Engineer: The target is dihydrodipicolinate reductase from Roseibium sp., possibly a single domain of it, and the binder is an antibody Fv.

Target sequence: MTRLAALLIPTLIAGSALAAETRLSGGEITALLPEITAKTYDTFQTFSEDGSTDYRASGRPSTGRWRVEDNRYCSTWNTGGTPIWTCYEVLRDGDTLIWVDPNGERTVNTIERK

Starting design: VH: EVQLVESGGGLVQPGGSLRLSCAASEFDISVYNMSWVRQAPGKGLEWVSVITALGKTYYADSVKGRFTISRDNSKNTLYLQMNSLRAEDTGVYYCARDKQGYFDYWGQGTLVTVSS VL: DIQMTQSPSSLSASVGDRVTITCQASQDVPLWINWYQQKPGKAPKLLIFDITTLQTGVPSRFSASGSGTDFTFTISSLQPEDIATYYCHQSSNFRYTFGQGTRLEIK

Computed backbone of the complex, before any changes:
């Protein structure tokens, strides 16, 4: 799924100035996330300025924490004991918001303003 | 290195007003939450107020309606306007950088004394 | 608001001793428990955040653990420079509260 989306969408507009993914800075991430809902076909996620984040996948809710570190979005979903944080580069292209994990794997979201 | 420098403390009578400033250097306050924390003489720490990166404000119940937190991003400076001061507001006031749940840098504090 | 109750309020220990301070919340607390050190006449200093994570530059003799309502802070081998007051702190829902503090002295 991720391979197919990356190959089809960027290649279709390759060589054009119209399709440009922009890496967000830490300040841009901090300002954007509390004002949007991030969605895929069966998930949605919201973000609070107190550092909490609510996620729902196929109707199952989860609550985690998020922070910005070194111009990256970081989250943890481990609510007991030592938190395990995963940090992502954040790319934006219009209403598309992409998490890029440390292995380069992409998770593509559509964003809507709250 | 990150620095936070408070100023504007002093002696004031009950019912008076005072404005505290906190000048920040080596980071941009507009992209962090920023808090005021106070400490009465010989007592523990008490959180007072926070202003978020998006400009929303929150207050401890003990100061709500009397204190106003604000900032001037062009001067990289945090403020606390304190009105209707009471003796129990006496203490050292610290500004702190709020990393969405913890205070990683603190200023040196400024003393506020409310006394007749 | 969530109250944080520290125990003990004060304690004396010898250099090299293991020191334990506890902090109890009045209700279940999210993962946002932090610990600060304050030396006399100085501003507080962050030691530990997110329950267990040491701040950069903090010696490894400091550690913390806990979950739910019960949290523990430990100095594995007390040093003379550790004379201070220690505070726990919770930060849920922008209703930040501190424990009342634990004053630590060297015998």
């Amino acid at each position: 799924m991720t391979r197919l989306a990356a190959l089809l969408i960027p290649t279709l507009i390759a060589g054009s100035a119209l399709a440009a993914e922009t890496r967000l800075s830490g300040g841009e991430i901090t300002a954007l996330l509390p004002e949007i809902t991030a969605k895929t076909y069966d998930t949605f996620q919201t973000f609070s300025e107190d550092g909490s984040t609510d996620y729902r996948a196929s109707g199952r809710p989860s609550t985690g924490r998020w922070r910005v570190e070194d111009n990256r979005y970081c989250s943890t979903w481990n609510t007991g004991g030592t938190p395990i944080w995963t940090c992502y580069e954040v790319l934006r292209d219009g209403d598309t918001l992409i998490w890029v994990d440390p292995n380069g794997e992409r998770t593509v979201n559509t964003i809507e303003r709250k | 290195e990150v620095q936070l420098v408070e100023s504007g403390g002093g002696l004031v009578q009950p019912g008076g007003s005072l404005r505290l400033s906190c000048a920040a250097s080596e980071f941009d306050i507009s992209v962090y939450n920023m808090s005021w924390v106070r400490q009465a003489p010989g007592k523990g720490l008490e959180w007072v107020s926070v202003i978020t990166a998006l400009g929303k404000t929150y207050y401890a119940d003990s100061v709500k309606g009397r204190f106003t937190i604000s900032r001037d991003n062009s001067k990289n400076t945090l403020y606390l306007q304190m009105n209707s001061l009471r003796a129990e507001d006496t203490g050292v006031y610290y500004c702190a950088r709020d990393k969405q749940g913890y205070f990683d840098y603190w200023g040196q504090g400024t003393l506020v004394t409310v006394s007749s | 608001d969530i109250q944080m109750t520290q125990s003990p309020s004060s304690l004396s220990a010898s250099v090299g001793d293991r020191v334990t301070i506890t902090c109890q919340a009045s209700q279940d607390v999210p993962l946002w428990i932090n610990w600060y050190q304050q030396k006399p006449g100085k501003a507080p200093k962050l030691l530990i955040f997110d329950i267990t994570t040491l701040q950069t530059g903090v010696p490894s003799r400091f550690s913390a653990s806990g979950s739910g309502t019960d949290f523990t802070f430990t100095i594995s081998s007390l040093q003379p420079e550790d004379i201070a007051t220690y505070y726990c702190h919770q930060s849920s829902n922008f209703r930040y509260t501190f424990g009342q503090g634990t004053r630590l002295e060297i015998k």

How does the starting design sit?

Analyst: Every structure and binding effect here comes from a model that predicts the complex and assesses its interface, not from measurement. Numbering runs sequentially along each chain, without an antibody scheme.

Heavy-chain N33, T52 and the L54 backbone hydrogen-bond to target E49, while light-chain F94 rests against target E49 and D50. Light-chain L31 and W32 meet target R65, heavy-chain Y102 lies against target R67, and light-chain D50 forms salt bridges with both arginines. This is our reference until a design improves on it.

Engineer: What does heavy-chain Y102W + light-chain L31A do?

Analyst: Computed binding goes down sharply. The tyrosine lies against target R67 and the leucine against R65, so a larger ring and a shorter side chain may disturb that fit. No reliable pose emerges, and the effects cannot be separated.

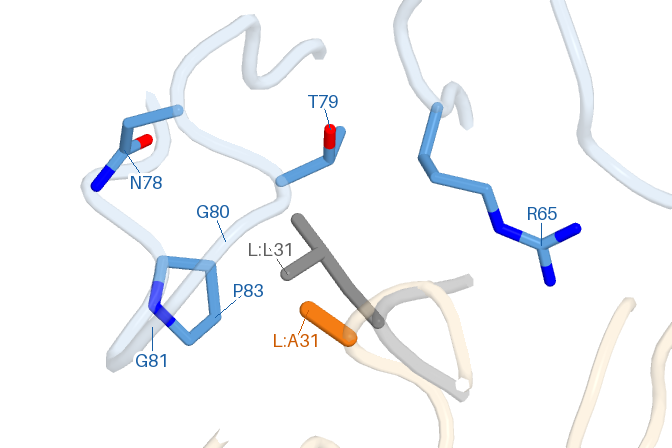
Light-chain L31A near target R65, N78 and P83, with the old side chain gray, the new one orange and target residues blue. Each close-up shows one of several predicted models, with close polar atoms joined by dashes; the description keeps to bonds found in a majority of the models.

Engineer: And heavy-chain Y102D alone?

Analyst: It is computed to be unfavorable. Aspartate gains a salt bridge with target R65 but gives up the ring's contact with R67. Light-chain D50 picks up target W85, while heavy-chain Q100 loses its hydrogen bond to the target E49 backbone. The gains apparently do not cover the losses.

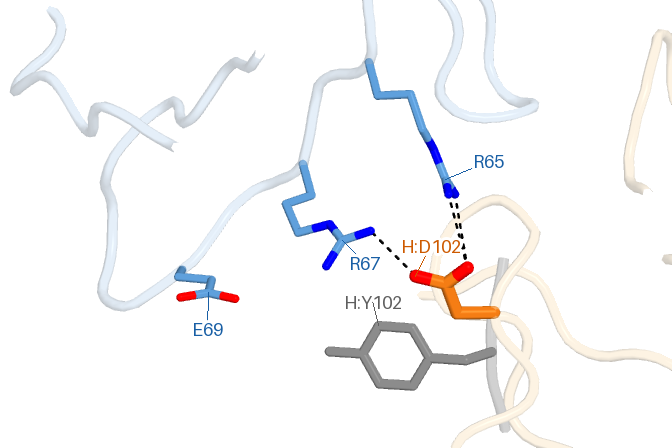
Heavy-chain Y102D with target R65, R67 and E69.

Engineer: What about heavy-chain L54R?

Analyst: Computed binding goes down. Like leucine, arginine nestles against target A31, P34, E35 and E49. It adds salt bridges to both glutamates, but the backbone hydrogen bond to E49 disappears. Ordering and desolvating a long charged side chain may cost more than those bridges return.

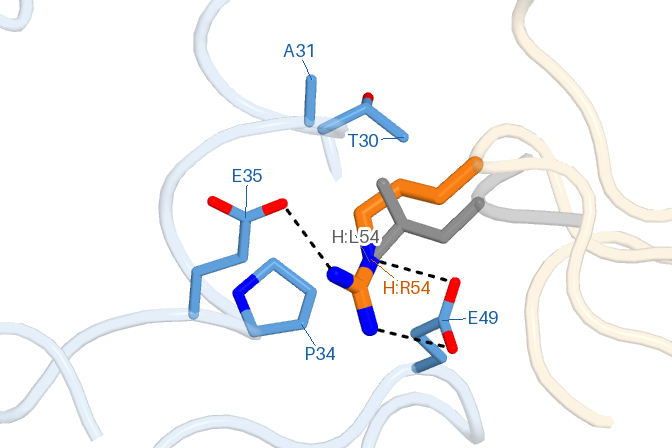
Heavy-chain L54R among target A31, P34, E35 and E49.

Engineer: How does light-chain N93Y fare?

Analyst: The substitution is computed to be unfavorable. A glancing contact with target D50 becomes a backbone hydrogen bond, and light-chain W32 shifts from target S52 to T76. However, hydrogen bonds from heavy-chain Q100 to target E49 and light-chain L31 to target R65 vanish, suggesting that the ring unsettles the surrounding loops.

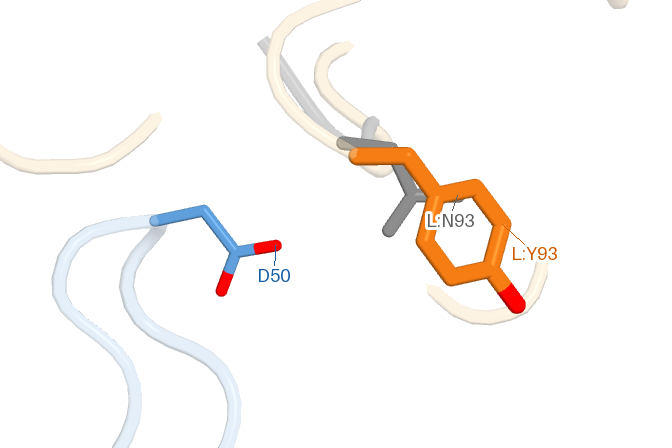
Light-chain N93Y beside target D50.

Engineer: What happens with heavy-chain L54V?

Analyst: Computed binding goes far down, with no dependable pose. Valine is still hydrophobic, but it is shorter and branches next to the backbone. It probably cannot match leucine's reach toward target A31, P34 and E35.

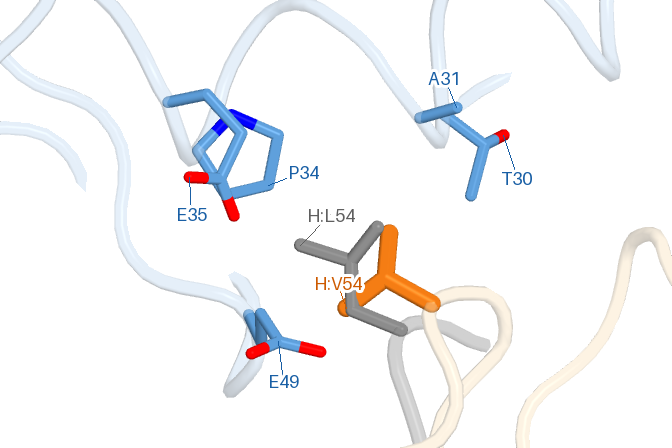
Heavy-chain L54V with target A31, P34, E35 and E49.

Engineer: And heavy-chain T52I+A53I?

Analyst: That pair is computed to be strongly unfavorable, and its placement is uncertain. Threonine hydrogen-bonds to target E49, while alanine only grazes T30 and E49. The isoleucines remove a hydroxyl and add bulk beside the glutamate, and either could be responsible.

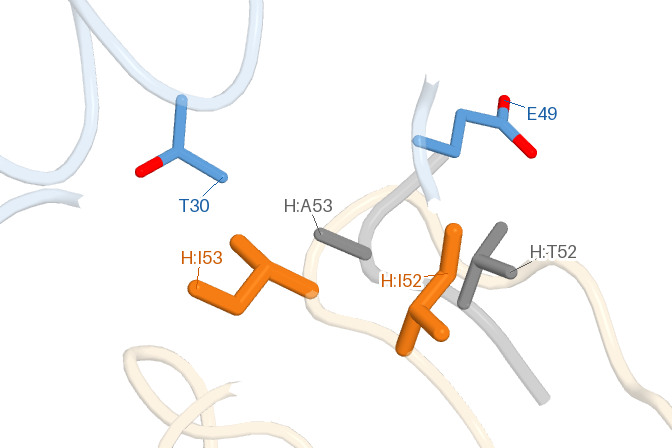
Heavy-chain T52I+A53I near target T30 and E49.

Engineer: What comes of heavy-chain L54D + light-chain F94M?

Analyst: Computed binding goes down steeply, leaving no trustworthy pose. Both original residues press against target E49. Aspartate could repel that acid and target E35, and flexible methionine may be a poor replacement for the flat ring.

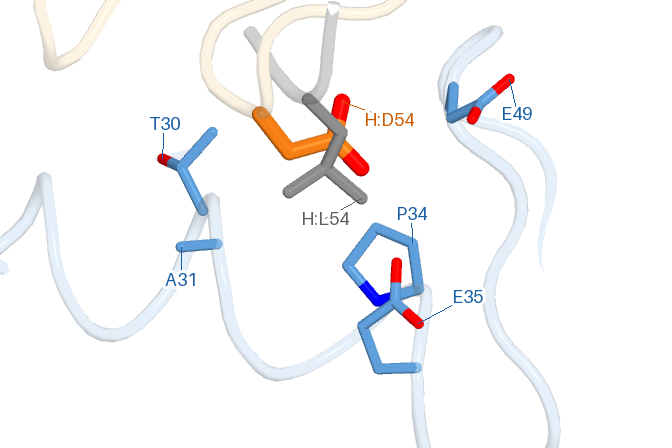
Heavy-chain L54D near target T30, P34, E35 and E49.

Engineer: How about heavy-chain T52L + light-chain L31N?

Analyst: This design is computed to be very unfavorable, with no settled pose. Leucine cannot supply threonine's side-chain hydrogen bond to target E49, and asparagine offers target R65 less nonpolar surface. Both designs lacking that hydroxyl fare badly, though neither isolates it.

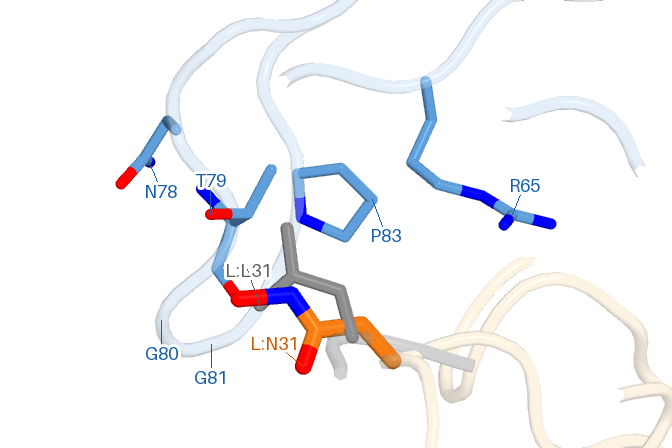
Light-chain L31N with target R65, N78 and P83.

Engineer: And heavy-chain L54D + light-chain T52S?

Analyst: Computed binding again goes far down, and the new contacts are unresolved. Serine could in principle keep threonine's hydrogen bond to target T82. That makes the aspartate near target E35 and E49 the likelier cause, but only by inference.

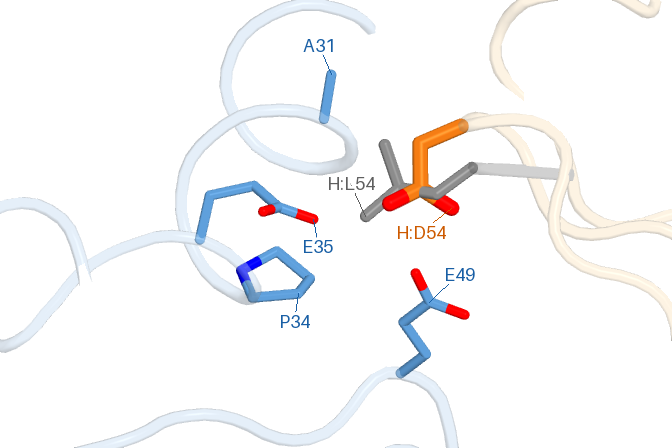
Heavy-chain L54D beside target A31, P34, E35 and E49.

Engineer: What does heavy-chain V31Q+N33K do?

Analyst: It is computed to be highly unfavorable. Valine sits against target G27, and asparagine hydrogen-bonds to the target E49 backbone. Longer side chains may not fit so close to the main chain, although there is no reliable pose to confirm this.

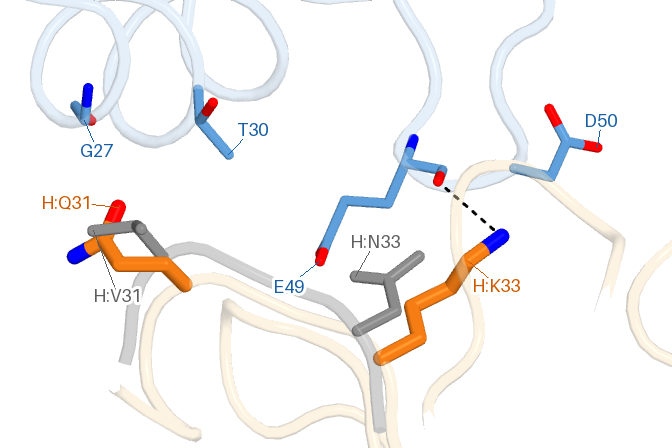
Heavy-chain V31Q+N33K near target G27, T30, E49 and D50.

Engineer: What about heavy-chain Y102F + light-chain N34D?

Analyst: Computed binding goes up, and this design becomes the reference. Phenylalanine keeps the ring against target R67, while neither asparagine nor aspartate touches the target consistently. The contacts do not explain the gain. Extra negative charge may suit the target's arginines, but neither substitution can be credited alone.

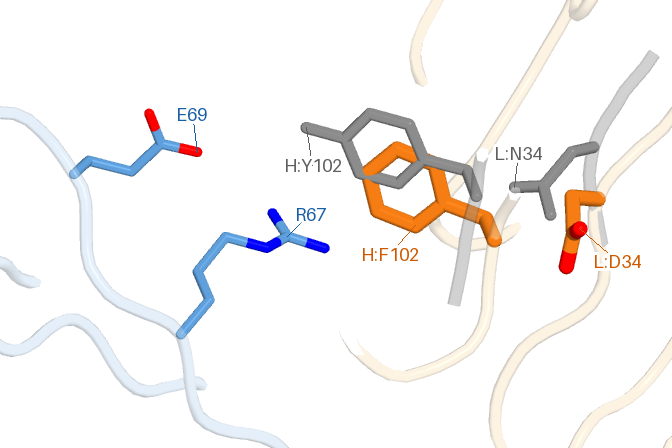
Heavy-chain Y102F + light-chain N34D with target R67 and E69.

Engineer: From there, how does heavy-chain K99R fare?

Analyst: Computed binding is essentially unchanged, so the reference keeps lysine. Either side chain forms a salt bridge with target E69. Heavy-chain A53 loses a backbone hydrogen bond to target E49, without an evident net cost.

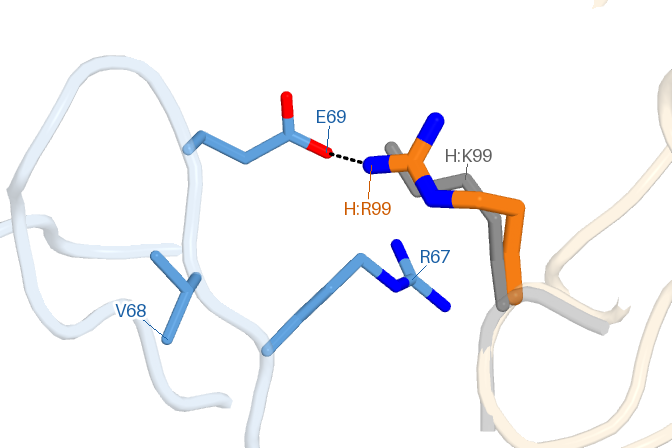
Heavy-chain K99R beside target R67, V68 and E69.

Engineer: And light-chain L31W+S92L?

Analyst: Together they are computed to be unfavorable. In this reference, light-chain L31 only brushes target T63, G64 and T79, whereas tryptophan lies against R65, N78 and P83. But serine's faint contact with target D50 goes, and heavy-chain F102 leaves target R67. Added bulk may win local contact at the expense of the wider fit.

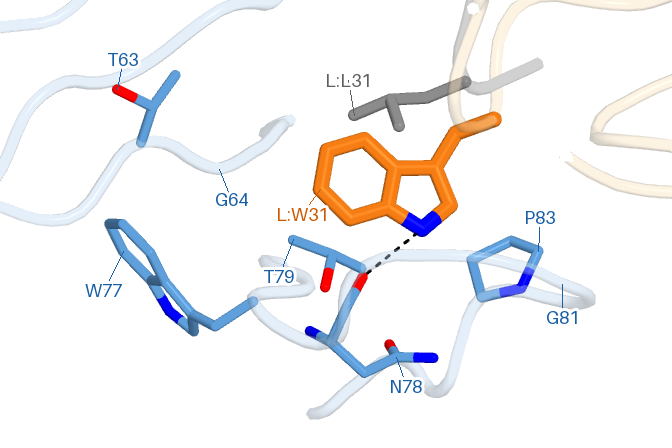
Light-chain L31W near target G64, N78 and P83, with the old binder overlaid on the new pose.

Engineer: What happens with heavy-chain G101S+F102H?

Analyst: Computed binding goes down greatly, and no clear pose remains. Glycine skims target D50 and R65, and phenylalanine leans on R67. Serine might crowd or restrict the loop, while histidine offers a smaller, more polar ring.

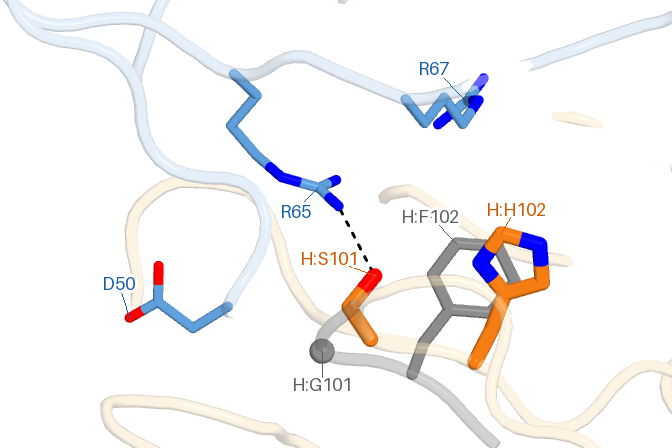
Heavy-chain G101S+F102H with target D50, R65 and R67.

Engineer: How about light-chain D50T?

Analyst: It is computed to be favorable and joins the reference. Aspartate's salt bridge with target R67 gives way to threonine's contacts with P83 and W85, including a hydrogen bond to W85. Light-chain L31 also settles against target R65 and N78. A methyl and a hydroxyl seem to suit this proline and tryptophan patch, even though heavy-chain K99 now approaches the like charge of target R67.

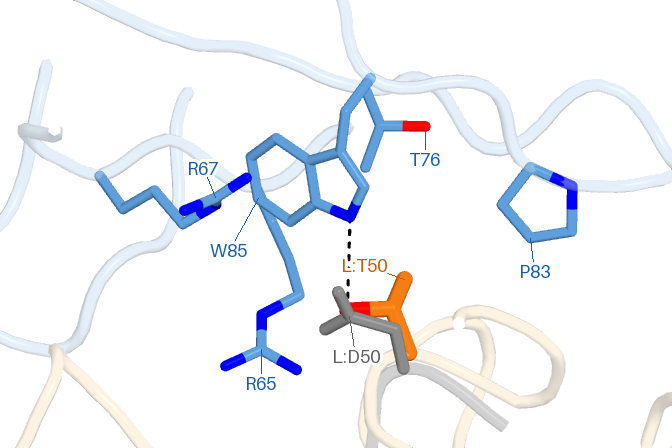
Light-chain D50T among target R65, R67, P83 and W85.

Engineer: What does light-chain F94I do?

Analyst: Computed binding goes down sharply, without a dependable pose. Phenylalanine lies across target E49 and D50. Since isoleucine is also hydrophobic, the ring's flat shape and reach probably matter at this loop.

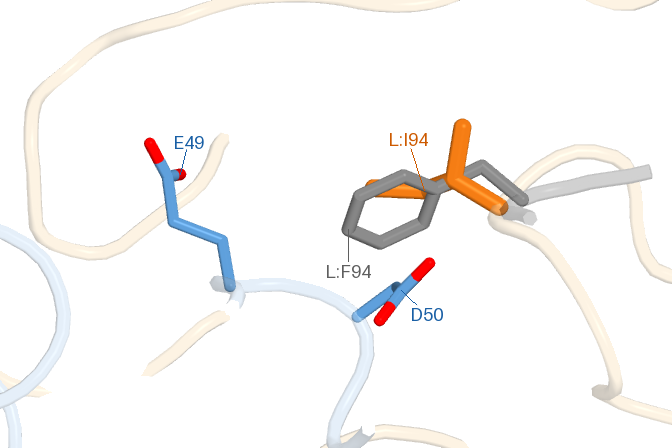
Light-chain F94I beside target E49 and D50.

Engineer: And heavy-chain F102Y + light-chain W32F?

Analyst: Computed binding goes up, making this the reference. The restored tyrosine only grazes target R65 and R67, while the smaller light-chain ring keeps tryptophan's contacts with target G51, S52 and R65. Heavy-chain Q100 gains contact with target E49 but loses a backbone hydrogen bond to R65. Light-chain T50 reaches target R65, and light-chain T53 takes over its hydrogen bond to target W85. The smaller ring may let the loops reseat, but its contribution is not isolated.

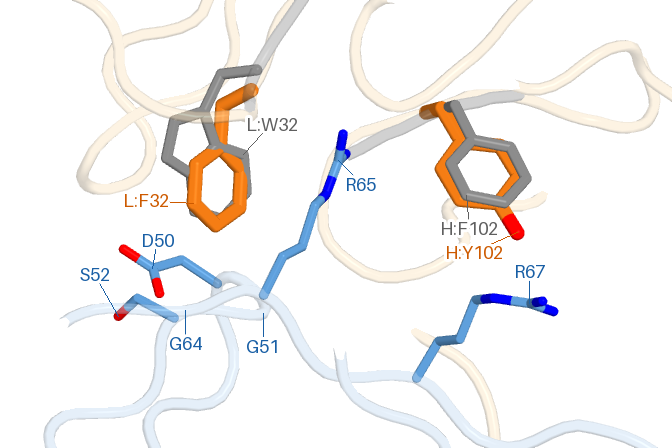
Heavy-chain F102Y + light-chain W32F near target G51, S52, R65 and R67.

Engineer: What about heavy-chain I29F+K99R?

Analyst: The pair is computed to be unfavorable. Neither isoleucine nor phenylalanine holds a steady target contact. Arginine keeps lysine's hydrogen bond to the target V68 backbone, but loses the E69 salt bridge and sits near positively charged R67. Heavy-chain A53 loses its hydrogen bond to target E49, and heavy-chain L54 and Q100 lose packing with target E35 and E49, respectively. Because K99R alone is neutral earlier, the phenylalanine or the changed background may be involved.

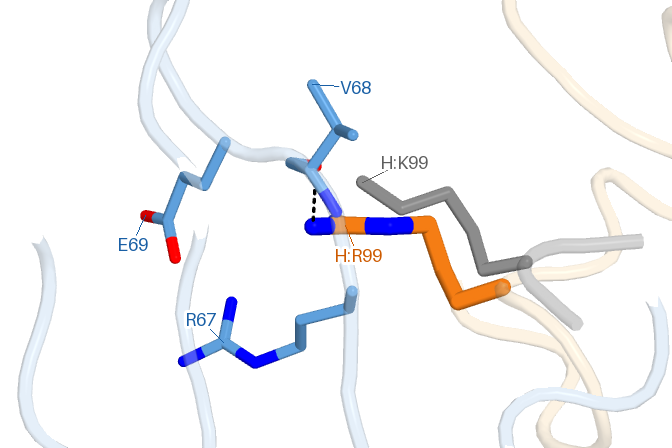
Heavy-chain K99R with target R67, V68 and E69.

Engineer: Which design is best overall?

Analyst: The one carrying light-chain W32F+N34D+D50T, with the heavy chain back at its starting sequence. Its computed binding is far above the start, and its interface is predicted with confidence.

Final design: VH: EVQLVESGGGLVQPGGSLRLSCAASEFDISVYNMSWVRQAPGKGLEWVSVITALGKTYYADSVKGRFTISRDNSKNTLYLQMNSLRAEDTGVYYCARDKQGYFDYWGQGTLVTVSS VL: DIQMTQSPSSLSASVGDRVTITCQASQDVPLFIDWYQQKPGKAPKLLIFTITTLQTGVPSRFSASGSGTDFTFTISSLQPEDIATYYCHQSSNFRYTFGQGTRLEIK

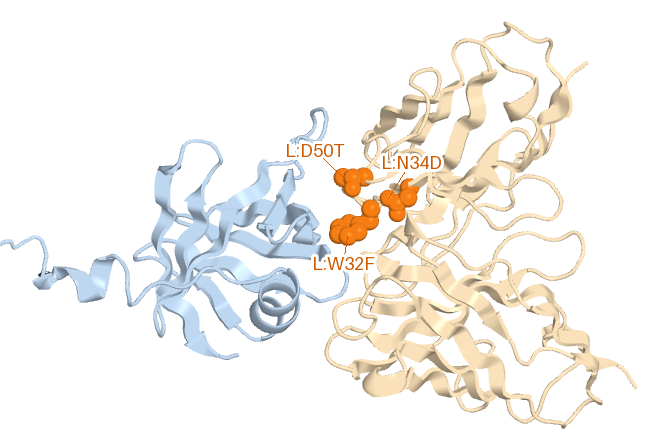
The whole final complex, with the target pale blue, the binder pale orange and side chains that differ from the start as orange spheres.

Engineer: What does this target want from a binder?

Analyst: The predictions favor a close, uncharged fit around target E49: hydrogen bonds from heavy-chain N33 and T52, leucine at heavy-chain 54 and an aromatic ring at light-chain 94. Heavy-chain K99 supplies a positive partner for target E69, and the preferred designs have tyrosine or phenylalanine at heavy-chain 102.

Around target R65, they favor nonpolar contact from light-chain L31 and F32, together with light-chain D34, which forms a salt bridge to it in the final model. Target P83 and W85 suit the small, partly polar light-chain T50, with light-chain T53 hydrogen-bonding to W85.

The predictions argue against shortening or charging heavy-chain L54 and against removing the light-chain F94 ring. Paired substitutions also caution against added bulk at heavy-chain N33, T52 and G101. A new salt bridge or larger contact is not enough on its own, so judge it alongside what the rest of the interface loses.